# Substitutions in a minibinder against a Nectriaceae galactomannoprotein

The target was the antigenic cell wall galactomannoprotein from Nectriaceae, or possibly one domain of it.

Target sequence: MRLSHMLGLASLATTAAASGASIIASMATITNTSIALNTSVATWDGGLLGTIPIVVKSTQLLVDIKNGTATANASNPLSAAEAAQVAQATTQLAGVVEDVLATIVRAKRKFDKLLLSPAILLNLELQNNATQEFSEAVVAKVPKDLQAFAKTLIEPIQNAFDAAIKKYALFSK

Starting binder sequence: MKKTKEEIIEFLKILAKIIIETWEKSNIPIKYIKENLEDIMDELYEIADEIDDEELYELVDELKELFEEALEKLNQ

Modelled complex:
Amino acid sequence: MRLSHMLGLASLATTAAASGASIIASMATITNTSIALNTSVATWDGGLLGTIPIVVKSTQLLVDIKNGTATANASNPLSAAEAAQVAQATTQLAGVVEDVLATIVRAKRKFDKLLLSPAILLNLELQNNATQEFSEAVVAKVPKDLQAFAKTLIEPIQNAFDAAIKKYALFSK
Amino acid sequence: MKKTKEEIIEFLKILAKIIIETWEKSNIPIKYIKENLEDIMDELYEIADEIDDEELYELVDELKELFEEALEKLNQ
């Protein structure tokens, strides 16, 4: 066996190992950006310049979610052990998403005063759609007999988005 | 970190565009827009005063005109 052939096999093996660990890393990135966004909104005094970190972190969050979807789509099917690790990461992410969405809902009056509530609604809808795509991409990699359970872990995220969107939709009626 | 003048100028341009575009697509009562736009403009001039920059003052004046034009179109 030639050395170049062995190196080729090793390279292929590392490419094929894009799996549960990569999805978990994507979820950690999304979690960290969500925490940063939460802090930016929670400490915001309602001024125009304070919206800069909010917009920056919200934009980064959308990118992180879309990158996560690409990672999940490229992943091999998950083993049961990998799916359990992903489920644990999903549960942690769901708690953080509930927190940041609750913070955004509490800040609605500050956004209203800047005439930004319709823009926040649009962003919530974009984030919700991107999160649904990410969730679907991850669930598609979970073993079939575990997919129903995986969907139950995502449900709190969807409920939190629905509540926030409903709160912000007042001007869209 | 601290935002440069150039970053603030570009952000305010983007923010104003977002606000105006969402007015056209939303049901914000015109009375509500009028009441809050005055406060928004006061804050914009305060930002320009604090940074004390001629280009930023010119931008804020331009944004005032853009907001007033957009509001006038809605108020037909």

All structures and outcomes were computed, with a predicted interface rather than an assay deciding each comparison.

## Trial 1: F to M at position 11, N to A at position 27, Y to L at position 32

This variant was expected to be a far weaker binder than the starting design, which remained the baseline. In the binder's first helix, F11 had covered target T51, I52 and V55, whereas M11 reached only I52. Loop residue A27 lost the hydrogen bonds to the target backbone at F171 and S172, and L32, in the second helix, lost the one at D112. Any of these losses could have contributed.

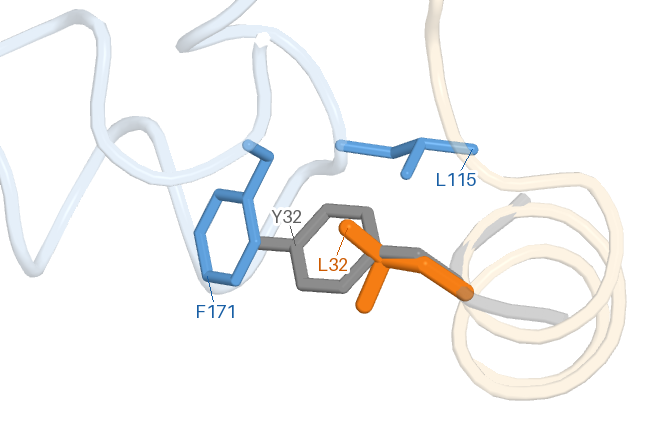
Y to L at position 32 near target L115 and F171, with the old binder overlaid on the new pose (old side chain gray, new orange, target blue). Dashes in these pictures mark polar contacts in a single prediction; the discussion ignores those that don't recur across predictions.

## Trial 2: K to Y at position 3

This single substitution was expected to give a stronger binder and entered the baseline. Loop residue Y3 lay against target I52, as lysine had, while binder I8 gained contact with target L49. An aromatic ring probably suited this nonpolar patch better than a charged side chain.

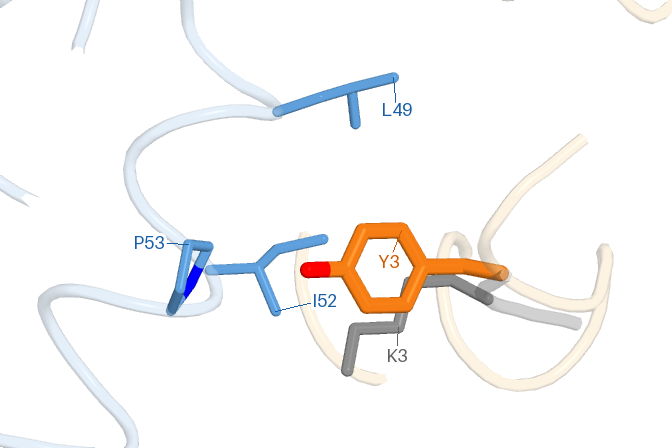
K to Y at position 3, with target L49, I52 and P53.

## Trial 3: Y to L at position 3, W to F at position 23, K to E at position 31

Predicted binding was essentially unchanged, and the baseline stood. Binder L3 still met target I52, and F23 still met target L115, suggesting that smaller hydrophobic residues could serve. Position 31, in the second helix, made no lasting target contact with either charge.

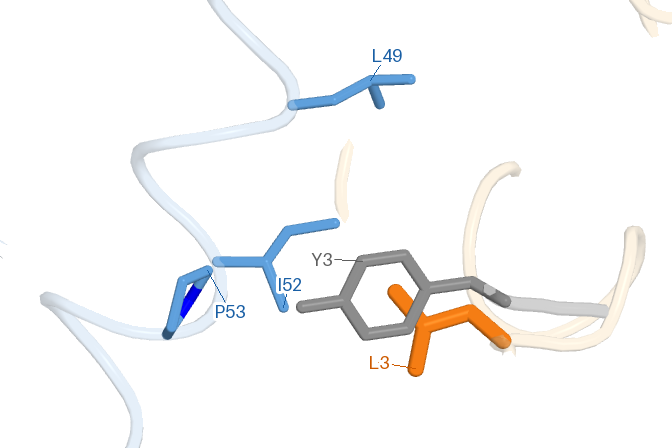
Y to L at position 3, with target L49, I52 and P53.

## Trial 4: I to L at position 19, S to Q at position 26, L to N at position 37

A much weaker binder was expected, so none of these substitutions was kept. Binder L19 added target L115 to its contact with L116, Q26 stayed against target P118, and N37 only grazed target L115, as leucine had. Binder N27 lost its backbone hydrogen bond to target F171 and its contact with K173, but these modest changes did not readily explain so large a decline.

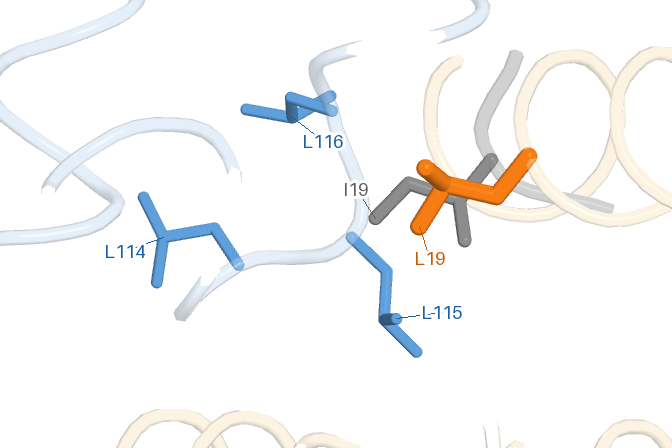
I to L at position 19, with target L114, L115 and L116.

## Trial 5: I to L at position 19, I to S at position 28, E to Y at position 43

The result was expected to be a far weaker binder and was discarded. In the baseline, I19 had touched target L116, and loop residue I28 had touched target P118 and F171. E43, in the second helix, had rested on target G47 and L48 and hydrogen-bonded to the L48 backbone. The variant could not be placed reliably, leaving its contacts unknown.

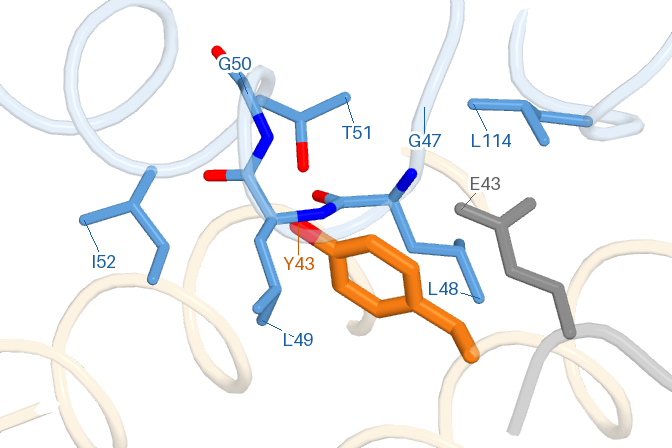
E to Y at position 43, overlaid on the earlier pose near target G47, L48, L49 and L114.

## Trial 6: F to Y at position 11, I to F at position 40

This variant was expected to bind about as well as the baseline and was not adopted. Y11 formed a hydrogen bond to target T51 but left V55, while F40 in the second helix added target L48. Losses elsewhere, including binder W23's contact with target L115, may have offset the gains.

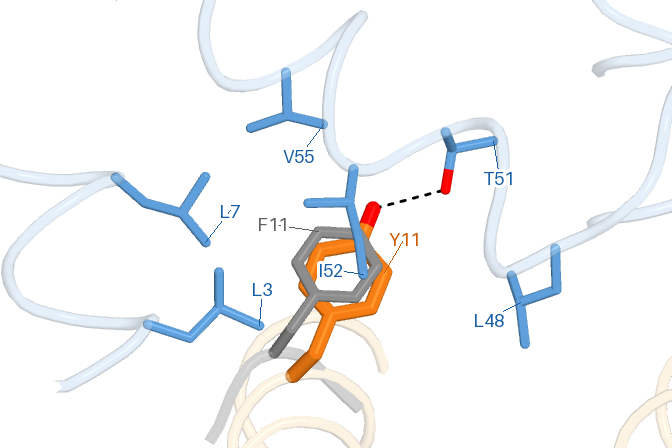
F to Y at position 11, with target L48, T51, I52 and V55.

## Trial 7: I to F at position 14, Y to E at position 32

Together these were expected to make a stronger binder, and both joined the baseline. F14 in the first helix brushed target V55, where isoleucine had made no steady contact. E32 kept only target F171, giving up tyrosine's hydrogen bond to the target D112 backbone, but binder N36 now bonded to that backbone. Binder I19 and I33 also gained target L115. The benefit may have come from this rearrangement, though neither substitution was tested alone.

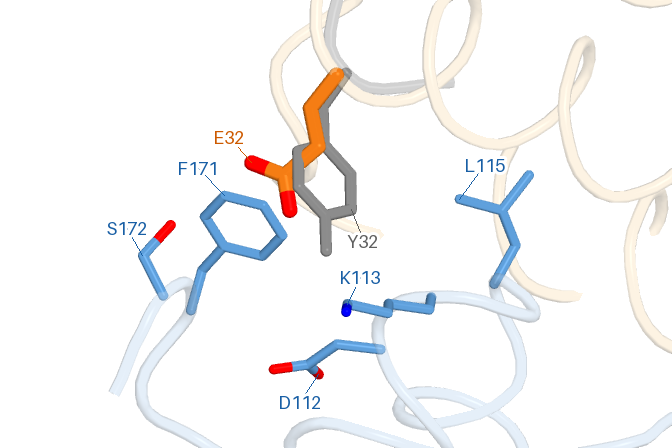
Y to E at position 32, with target D112, L115 and F171.

## Trial 8: T to M at position 22, E to Y at position 43

The prediction was for a much weaker binder, and the baseline stayed. T22 in the first helix had sat against target P118 and A119, and E43 against target G47 and L48. The larger replacements may have fitted poorly, but no dependable pose emerged to show this.

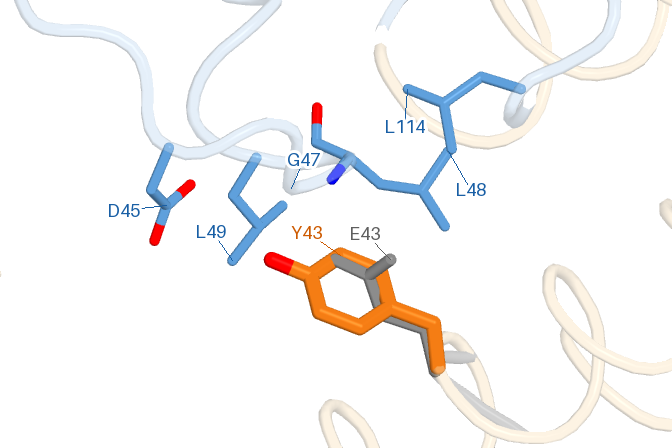
E to Y at position 43, overlaid on the earlier pose near target D45, G47, L48 and L114.

## Trial 9: E to M at position 43

On its own, this substitution was expected to yield a far weaker binder, and it was dropped. M43 touched target L114 instead of G47 and L48, the backbone hydrogen bond disappeared, and the binder shifted. A long nonpolar side chain apparently suited this stretch of target backbone poorly.

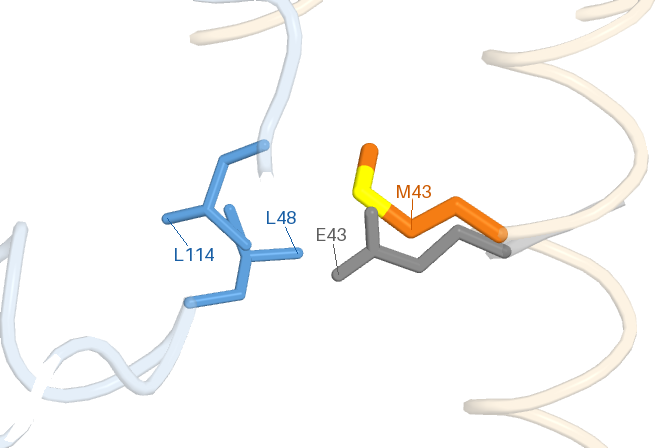
E to M at position 43 near target L48 and L114, with the old binder overlaid on the new pose.

## Trial 10: E to L at position 32, E to F at position 43

This pair was also expected to produce a much weaker binder and was set aside. The two glutamates had contacted target F171 and the target G47–L48 segment, respectively, but the variant's placement was uncertain. The result was consistent with trial 9, although L32 may have contributed.

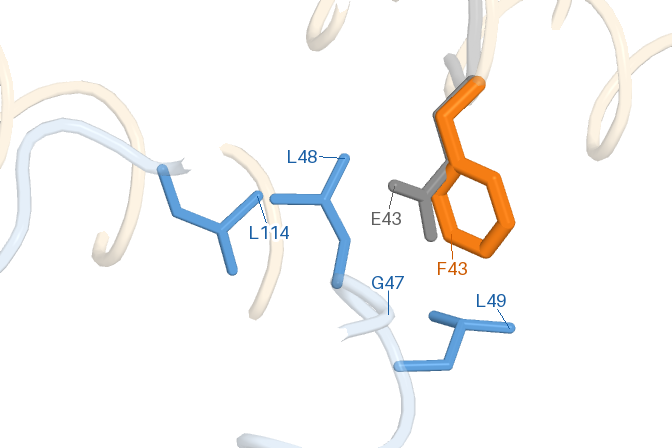
E to F at position 43, overlaid on the earlier pose near target G47, L48, L49 and L114.

## Trial 11: L to Q at position 15, E to M at position 43

A weaker binder was expected, leaving the baseline in place. M43 touched target L48 and L114 without glutamate's hydrogen bond. Q15 in the first helix kept target L116 and added a hydrogen bond to target T51. The decline was smaller than with M43 alone, so Q15 may have partly compensated.

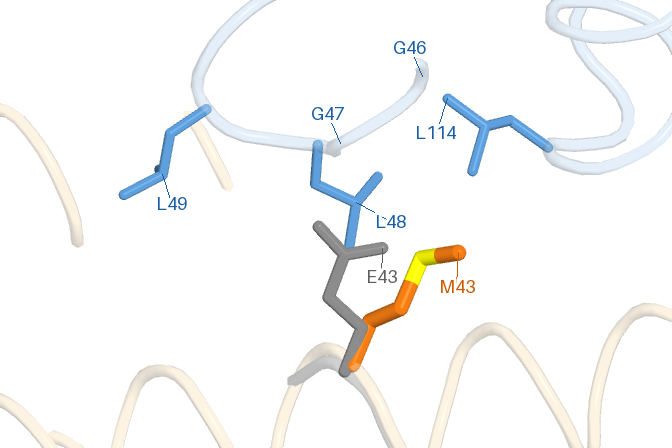
E to M at position 43, with target G47, L48, L49 and L114.

## Trial 12: I to L at position 19, I to L at position 33, E to S at position 43

This design was expected to be a far weaker binder and was not retained. Both isoleucines had contacted target L115, and E43 had bonded to target L48. With no reliable new pose, the cause remained unresolved. Every variant containing L19 had fared much worse, but none carried it alone.

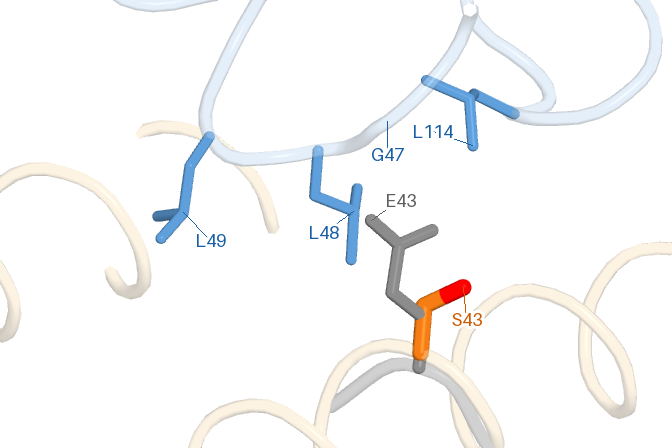
E to S at position 43, overlaid on the earlier pose near target G47, L48, L49 and L114.

## Trial 13: F to H at position 11, I to L at position 18, W to I at position 23

These first-helix substitutions were expected to give a stronger binder, which became the baseline. H11 preserved phenylalanine's contacts with target T51, I52 and V55 while adding hydrogen bonds to T51 and the I52 backbone. L18 settled against target L116 and A119, which isoleucine had only skimmed, whereas I23 largely withdrew from target L115. Binder T22 gained a hydrogen bond to the target L115 backbone. The new bonds and packing plausibly outweighed the losses, though no single substitution could be credited.

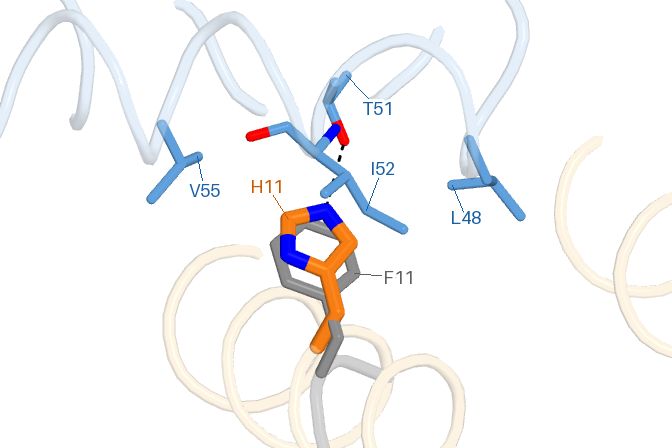
F to H at position 11, with target L48, T51, I52 and V55.

## Trial 14: E to S at position 43

Expected binding was about the same, and the baseline kept E43. Serine made only glancing contact with target L48 and lacked the hydrogen bond. That bond therefore seemed dispensable in this baseline, suggesting that methionine's trouble in trial 9 owed more to nonpolar bulk.

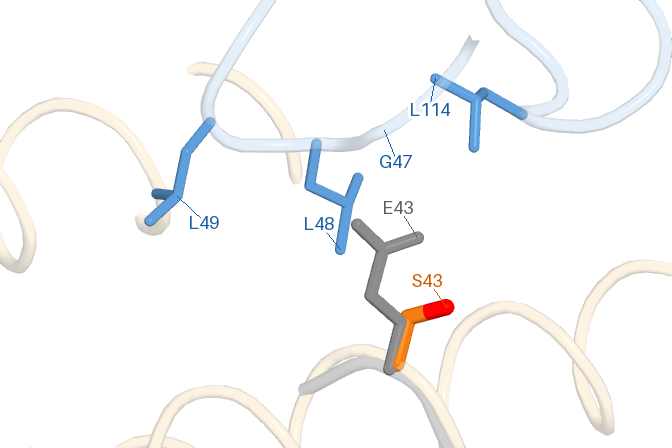
E to S at position 43, with target G47, L48, L49 and L114.

## Trial 15: N to W at position 36, I to F at position 40

The variant was expected to be a weaker binder, and neither second-helix substitution was kept. W36 bonded to the target backbone at K113 instead of D112, while F40 exchanged target L114 and L115 for L48. Binder L15, L37 and E43 each lost contact with a target neighbour. F40 had been tolerated in trial 6, so tryptophan, or the two rings together, may have crowded the interface.

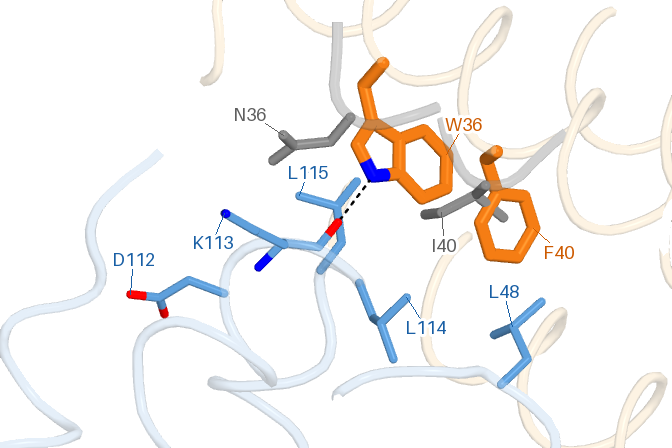
N to W at position 36 and I to F at position 40, with target L48, D112, K113, L114 and L115.

## The final design and what the predictions favored

The best design came from trial 13 and was expected to be a far stronger binder than the start, with a confidently predicted interface. It carried Y3, H11, F14, L18, I23 and E32.

Final binder sequence: MKYTKEEIIEHLKFLAKLIIETIEKSNIPIKEIKENLEDIMDELYEIADEIDDEELYELVDELKELFEEALEKLNQ

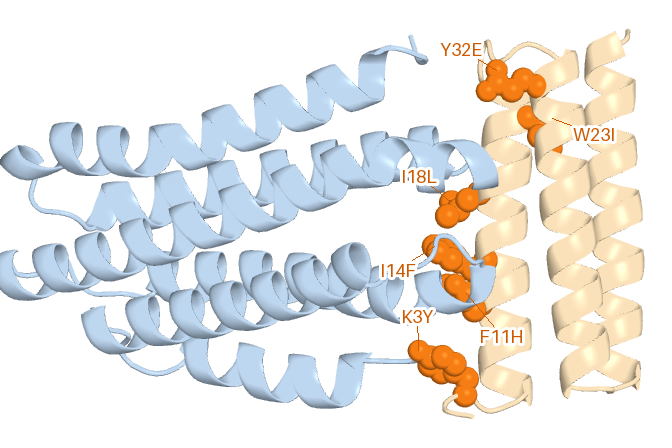
The final complex, with the target pale blue, the binder pale orange and side chains that differ from the start as orange spheres.

The predictions favored hydrophobic coverage of two target patches. Binder Y3, I8, F14, L44 and I47 covered the patch formed by target L48, L49, I52 and V55. Aliphatic binder residues L18, I19, L37 and I40 covered target L114 to L116, and binder L15 bridged the two patches.

The favored design also had polar side chains that both packed and hydrogen-bonded: H11 at target T51 and I52, T22 at the target L115 backbone, and N36 at the target D112 backbone. At binder position 43, the predictions favored glutamate, with small, polar serine tolerated in the final design.

The clearest thing to avoid was a bulky hydrophobic residue at binder position 43, where methionine fared poorly alone and aromatic residues did so in combinations. On less direct evidence, the predictions also disfavored leucine at binder position 19 and paired large rings at positions 36 and 40.